Client: A proline juts from a loop at the site I'm interested in, on a thioesterase domain-containing protein from Paenibacillaceae.

The target sequence is: MNRGDRQEAKDSLQRLAEAARGTFWEYLGCRFVARTASRIEIALDVQDHHLNLLGILHGGVHAALLDNAMGLAAMSARPGYKVVTTNLNIHYLAPVGKSPLSVTAEVIHLSRKLITVSGTVRTAGTEHDLLLACGTGSFRIIE

The starting 64-residue minibinder is: SIMERAREFVERLIEKGNSELFPHYFSILVWIDDGDEEGMKRQMRKLKKELPEEDAKELEEILN

Backbone model:
């Protein structure tokens, strides 16, 4: 297979993510950025409805971003299988307001039934990105 | 190529917006991105079982 076919597949993955209408992915405003064999990057531009009562990014939005990125990484590492989140452990490290975010997830262990993923949430588009949250997730292969 | 035809078929299905099938579409596109024709074919056959007759026939034509 040539490299043009692979690039077109990457473009199609981006369009698939953008076509996720009527889902939590769309409601949050997530964007697919990139995939490699074990790594996923997604993005979010923080808007007012993502903020908590203190005017900073809601802890639940951090969790949703990490779950989305990690779930895609798990599915990417085990194509053709369905996965469900069984655990998500998050450290919230710094507050942020309205800002573009970069979220990365990387598979760190694969077994027959379980996939372990790590991830980070960072500010994007600056010379000095800031680590906002990090964590791990566990995903069970269910078919 | 078969990979290009498979990708184009999946693109047309994505435009129809059936989110229940997105895991199939994702996996097919991942197999294509990895260059794994056999994985792509296996996932296409799983997808076929979930499609209306018209789409299933088109899919079979791509795989033959």
């Amino acid at each position: 297979m040539n490299r043009g076919d692979r690039q077109e597949a990457k473009d199609s993955l981006q369009r698939l993510a953008e076509a996720a209408r009527g889902t939590f992915w769309e409601y949050l405003g997530c964007r697919f950025v990139a995939r490699t064999a074990s790594r996923i990057e997604i993005a979010l531009d923080v808007q007012d409805h993502h903020l908590n009562l203190l005017g900073i990014l809601h802890g639940g939005v951090h969790a949703a971003l990490l779950d989305n990125a990690m779930g895609l990484a798990a599915m990417s590492a085990r194509p053709g299988y369905k996965v469900v989140t069984t655990n998500l452990n998050i450290h919230y490290l710094a507050p942020v307001g309205k800002s573009p975010l970069s979220v990365t997830a990387e598979v760190i262990h694969l077994s027959r039934k379980l996939i372990t993923v790590s991830g980070t949430v960072r500010t994007a588009g600056t010379e000095h990105d800031l680590l906002l949250a990090c964590g791990t997730g566990s995903f069970r292969i269910i078919e | 190529s078969i990979m290009e035809r498979a990708r184009e078929f999946v693109e047309r299905l994505i435009e129809k917006g059936n989110s229940e099938l997105f895991p199939h579409y994702f996996s097919i596109l991942v197999w294509i991105d990895d260059g794994d024709e056999e994985g792509m074919k296996r996932q296409m056959r799983k997808l076929k079982k979930e499609l209306p007759e018209e789409d299933a026939k088109e899919l079979e034509e791509i795989l033959n």

Consultant: Every structure and change in binding discussed here is computed, not measured.

Client: Binder W31, on helix 2, rests against that proline, target P79. True or false: relative to the start, W31F would favor binding.

Consultant: True, by prediction, so the swap is kept. F31 still meets P79, which suggests a smaller ring is enough, though the contacts don't explain the gain.

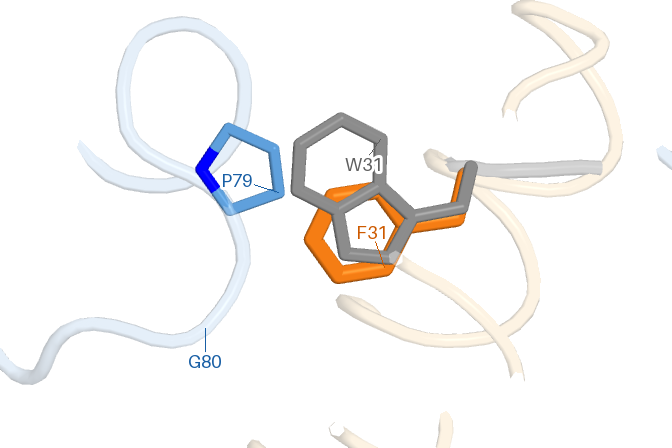
W31F beside target P79 and G80, with the old side chain gray, the new one orange and target residues blue. Throughout, dashed lines are the polar contacts of just the one model drawn; the text follows the consensus of the predictions, so the two can differ.

Client: Binder S27 touches target P79 and hydrogen-bonds to the G80 backbone, while binder D33 pairs with target K10 and R35. Summarise the consequence of S27Q+D33E.

Consultant: Greatly reduced predicted binding against the best design so far, so both are dropped. Q27 bonds to the target backbone at P79 and Y81 instead, and E33 keeps only the R35 salt bridge. Either lengthened side chain could be responsible.

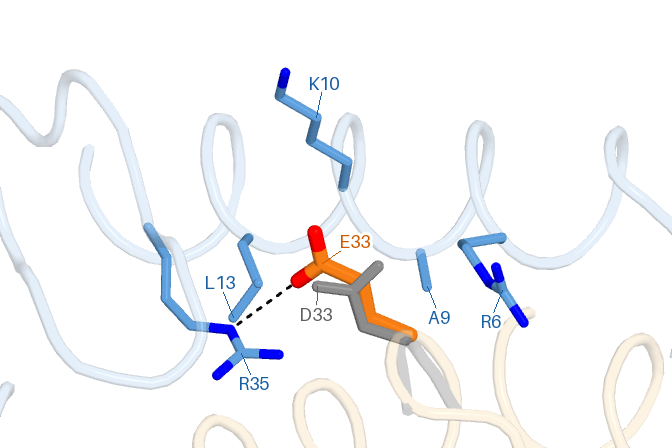
D33E with target K10, L13 and R35.

Client: Binder Y25 leans on target L16. Tell me if Y25M compromises binding.

Consultant: No, modelled binding is intact, but without a gain Y25 stays. Methionine also reaches L16, so either side chain seems to supply enough nonpolar surface.

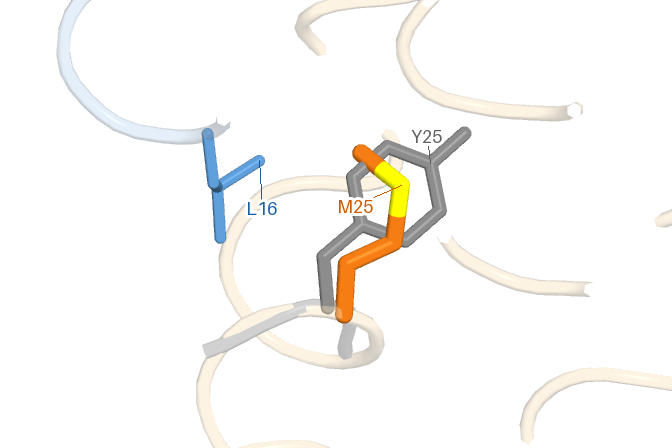
Y25M beside target L16.

Client: Binder D34 forms a salt bridge with target R35. Does D34E compromise recognition?

Consultant: No, predicted recognition is essentially unaffected, and D34 stays. Glutamate makes the same bridge, so charge may matter more than length here.

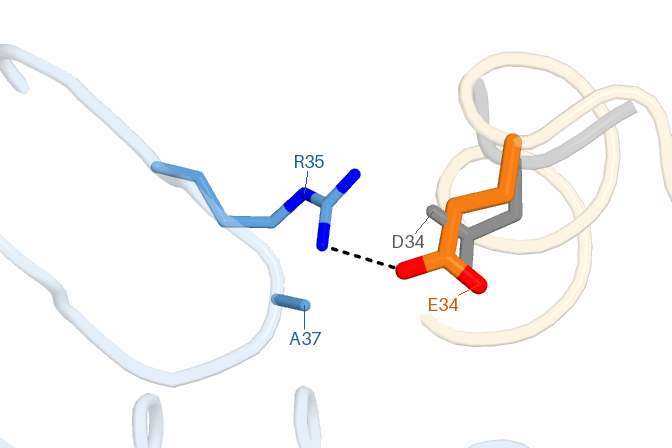
D34E with target R35 and A37.

Client: Binder S27 sits against target P79 and bonds to G80. True or false: S27N would boost affinity.

Consultant: False; computed affinity goes down, and serine remains. N27 keeps the backbone bond but lies against G80 instead of P79. The larger amide probably fits this loop less well.

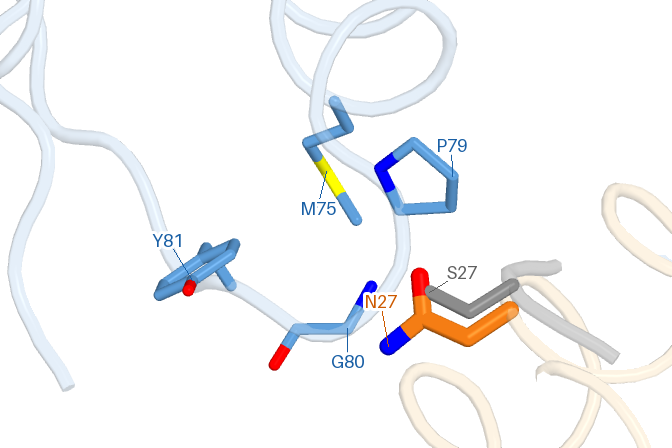
S27N with target M75, P79, G80 and Y81.

Client: Binder M3 grazes target M1, and binder L59, on helix 4, has no lasting target contact. True or false: M3F+L59A would favor binding.

Consultant: False; binding is expected to stay about level, so neither is adopted. F3 lies against target M1 and D5, while A59 stays uninvolved. Extra contact at the target's chain end may be worth little, though the pairing blurs that.

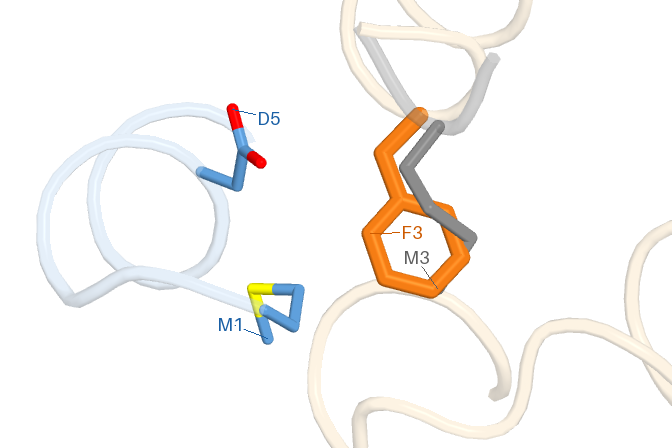
M3F with target M1 and D5.

Client: Binder F26 nestles among target L13, L16, L72, M75 and S76. Summarise the consequence of F26L.

Consultant: Sharply reduced binding is predicted, so F26 stays. Leucine reaches only L16 and M75, and binder S27 loses its bond to target G80. This largely hydrophobic pocket apparently needs the ring's bulk and shape.

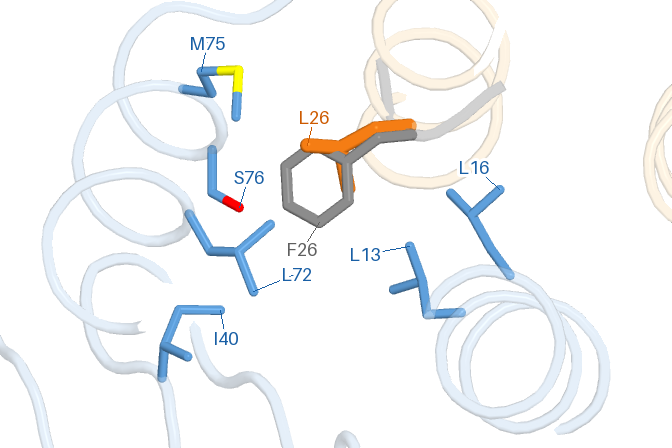
F26L among target L13, L16, L72, M75 and S76.

Client: Binder E11, on helix 1, hydrogen-bonds to target S12 and pairs with target R15. Tell me if E11Y compromises binding.

Consultant: No, predicted binding holds level, and the variant is set aside. Y11 keeps the S12 bond and lies along R15, while binder E15 takes over the salt bridge. Some contacts with target L13 and L16 fade, so gains and losses may cancel.

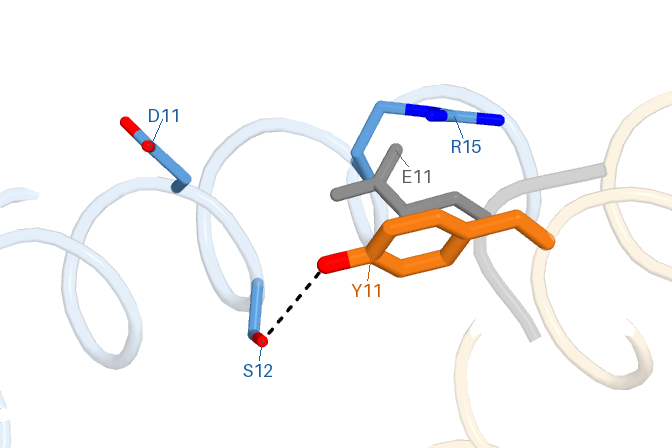
E11Y with target D11, S12 and R15.

Client: Binder I14 touches target L16, and binder Q43, on helix 3, skims target G80. Does I14A+Q43E compromise recognition?

Consultant: No, modelled recognition improves, and both swaps carry forward. A14 still meets L16 and gains a backbone-to-backbone hydrogen bond with target A19, while E43 remains marginal. Alanine may let helix 1 settle closer, but neither swap can be credited alone.

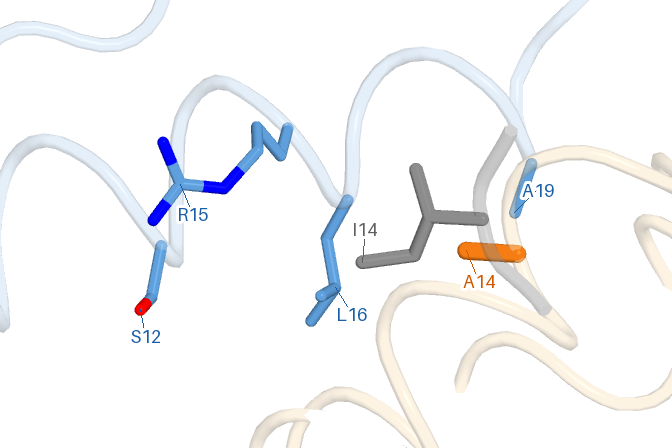
I14A with target S12, R15, L16 and A19.

Client: Binder S19 only brushes target A19 and T23. True or false: S19A would boost affinity.

Consultant: False; predicted affinity stays level, and serine is retained. The new alanine makes a backbone hydrogen bond with target A19, which apparently brings little net benefit.

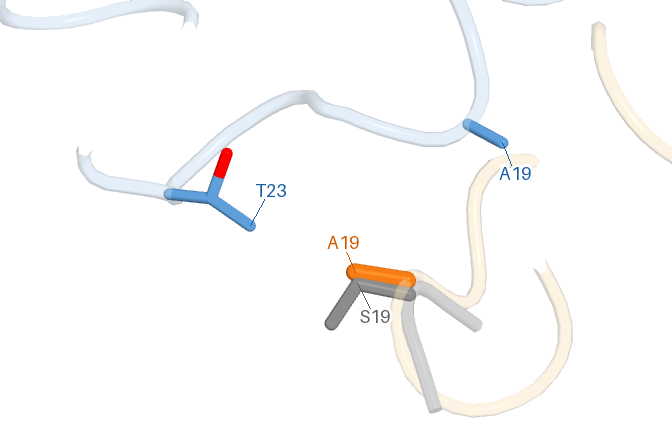
S19A with target A19 and T23.

Client: Binder E11 now lies along target R15, keeping its salt bridge and its bond to target S12. True or false: E11K would favor binding.

Consultant: False; it is predicted to disfavor binding and is dropped. K11 still touches both residues and pairs with target E8, but loses the original bond and bridge. A positive charge beside R15 is probably unwelcome.

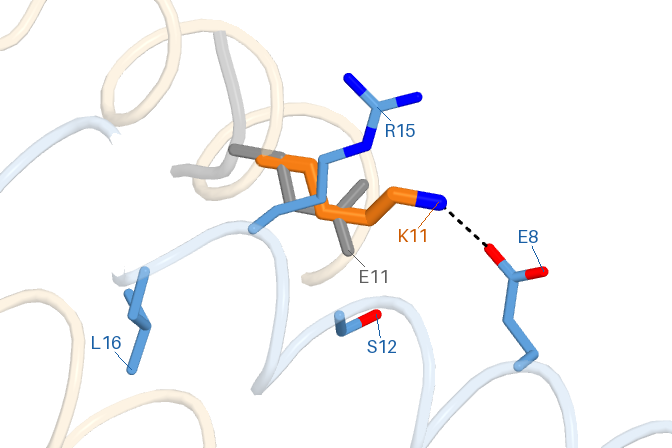
E11K with target E8, S12, R15 and L16.

Client: Starting from that same glutamate against target S12 and R15, summarise the consequence of E11L.

Consultant: Enhanced predicted binding, making this the best design so far. L11 spans target S12, R15 and L16, while binder E8 and E15 both pair with R15. Leucine seems to add hydrophobic contact with L16, which tyrosine and lysine miss, while its neighbours handle the charge.

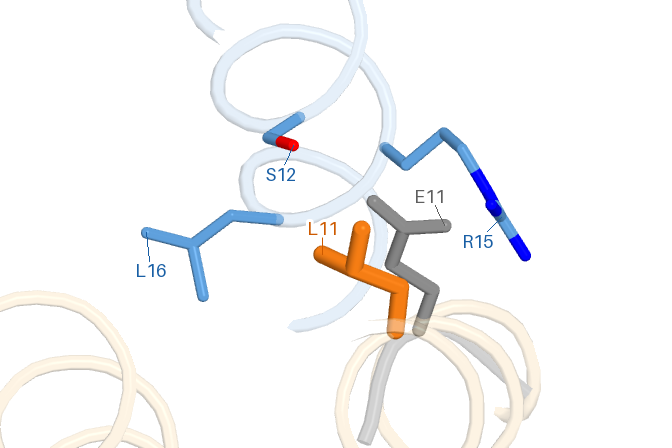
E11L with target S12, R15 and L16.

Client: Binder G17, in a loop, lightly touches target E18, A19 and R21. Binder F22 sits against target L16, F32 and L72. Tell me if G17N+F22N compromises binding.

Consultant: Yes, computed binding is compromised, so neither is kept. Neither asparagine holds a target contact, and binder A14 loses its hold on target L16 and A19. Losing the ring is a plausible cause, but replacing a flexible glycine could also contribute.

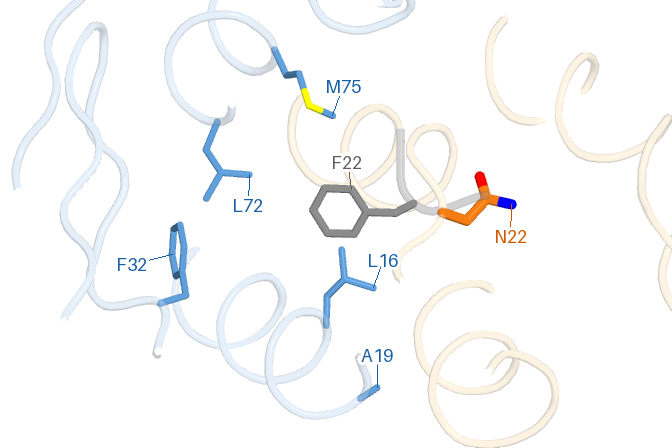
F22N with target L16, F32 and L72.

Client: Binder P23 hardly reaches target M75. Does P23Q compromise recognition?

Consultant: No, recognition is predicted to be much the same, and proline stays. Q23 meets target M75 and K82 and bonds to the Y81 backbone. The contacts don't explain why that brings no gain.

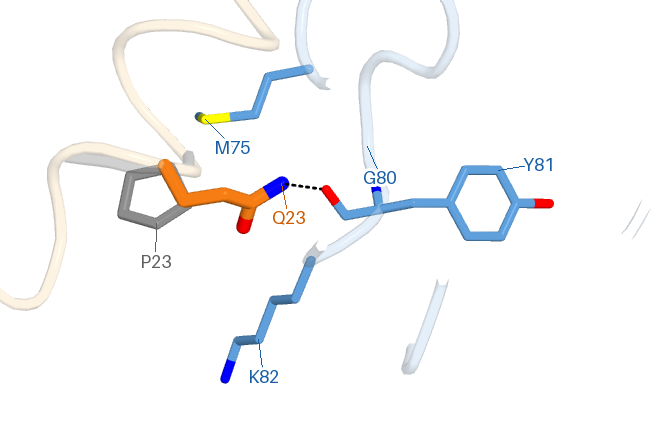
P23Q with target M75, Y81 and K82.

Client: Binder F31 covers target P79, and binder D33 pairs with target R35. True or false: F31I+D33R would boost affinity.

Consultant: False; expected affinity falls steeply, and the variant is discarded. It cannot be placed reliably on the target, so its contacts are unknown. An arginine facing R35 would plausibly be repelled, but losing the ring at P79 may matter too.

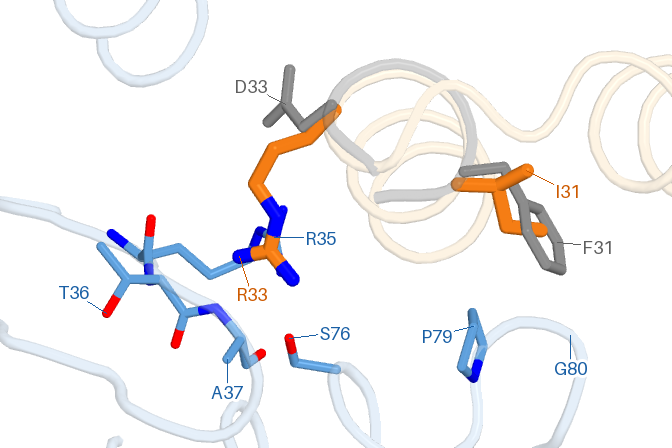
F31I+D33R laid onto the earlier design's pose, near target R35, S76 and P79.

Client: Binder F26 now contacts target L16, R35, L72, M75 and S76. True or false: F26I would favor binding.

Consultant: False; modelled binding weakens, so F26 remains. Isoleucine touches target L13, L72 and M75, but the binder shifts and its A14 loses the backbone bond to target A19. As with leucine, a smaller branched side chain seems a poor substitute for the ring.

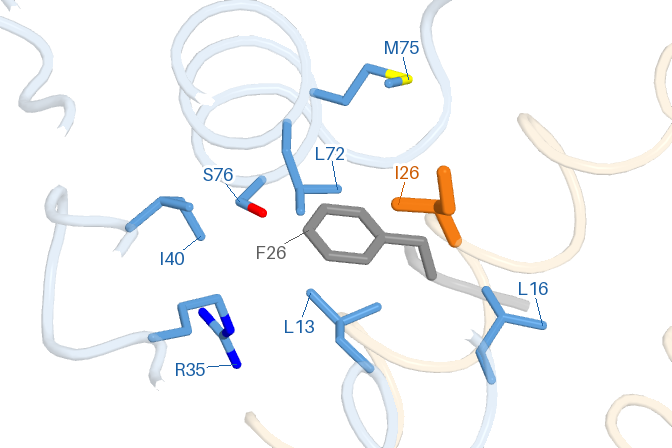
F26I among target L13, L16, R35, L72 and M75.

Client: Binder S27 still touches target P79 and bonds to the G80 backbone. Summarise the consequence of S27E.

Consultant: Reduced predicted binding, so it is dropped. E27 keeps both interactions, yet binder A14 loses its target contacts and binder E8 its bridge to target R15. Accommodating the longer side chain may nudge helix 1 out of place.

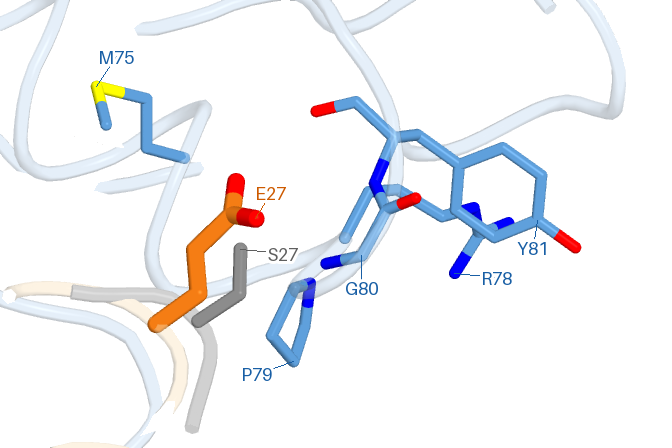
S27E with target M75, P79, G80 and Y81.

Client: With binder S27 on that same target loop and binder D34 paired with target R35, tell me if S27I+D34Q compromises binding.

Consultant: Yes, predicted binding is severely compromised, and neither is kept. I27 touches target M75 and P79, but its side chain cannot hydrogen-bond to G80. Q34 loses the salt bridge and only skims target S76 and P79. Both losses probably count, in unknown proportions.

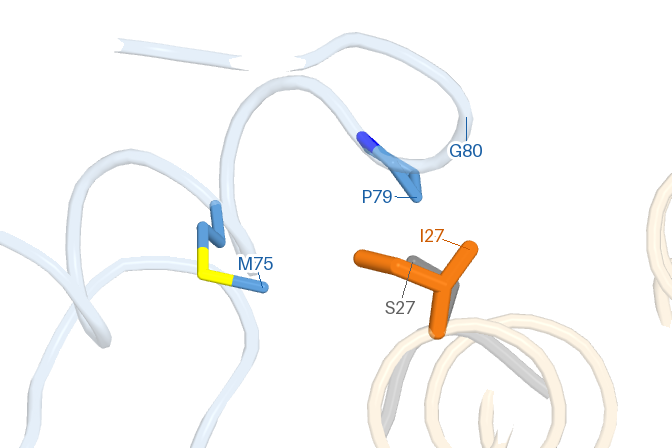
S27I with target M75, P79 and G80.

Client: Which design comes out best overall?

Consultant: The one carrying E11L+I14A+W31F+Q43E. It is predicted to bind far better than the start, with a confidently modelled interface.

Its sequence is: SIMERAREFVLRLAEKGNSELFPHYFSILVFIDDGDEEGMKREMRKLKKELPEEDAKELEEILN

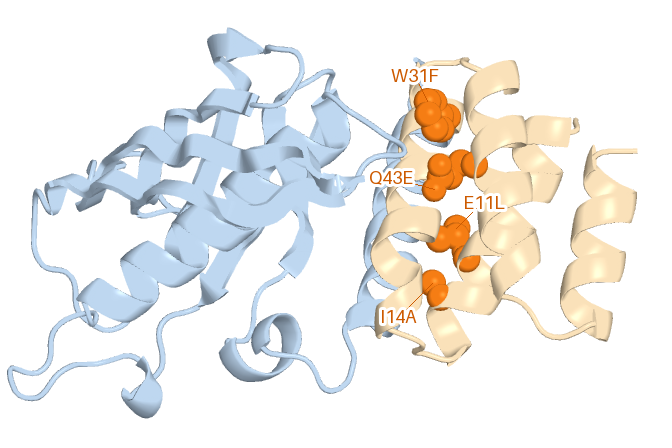
The whole final complex, with the target pale blue, the binder pale orange and side chains that differ from the start as orange spheres.

Client: So what does this target want from a binder?

Consultant: The predictions favor a hydrophobic centre on binder helix 2. F26 fills the pocket around target L16, L72 and M75, with binder F22 and L29 alongside. At the target's P79 and G80 loop, they favor a small hydrogen-bonding serine at binder position 27 and phenylalanine over tryptophan at 31. Acidic side chains at binder 33 and 34 complement target R35.

On helix 1, they favor leucine at 11, flanked by binder E8 and E15 to pair with target R15. Alanine at 14 is also favored, though only seen together with Q43E.

They argue against smaller aliphatic residues at binder 26, larger ones at 27 and lysine at 11. Paired swaps also caution, less directly, against making 22 polar or removing the acids facing target R35. Extra contacts at binder 3, 19 and 23 bring no clear predicted gain.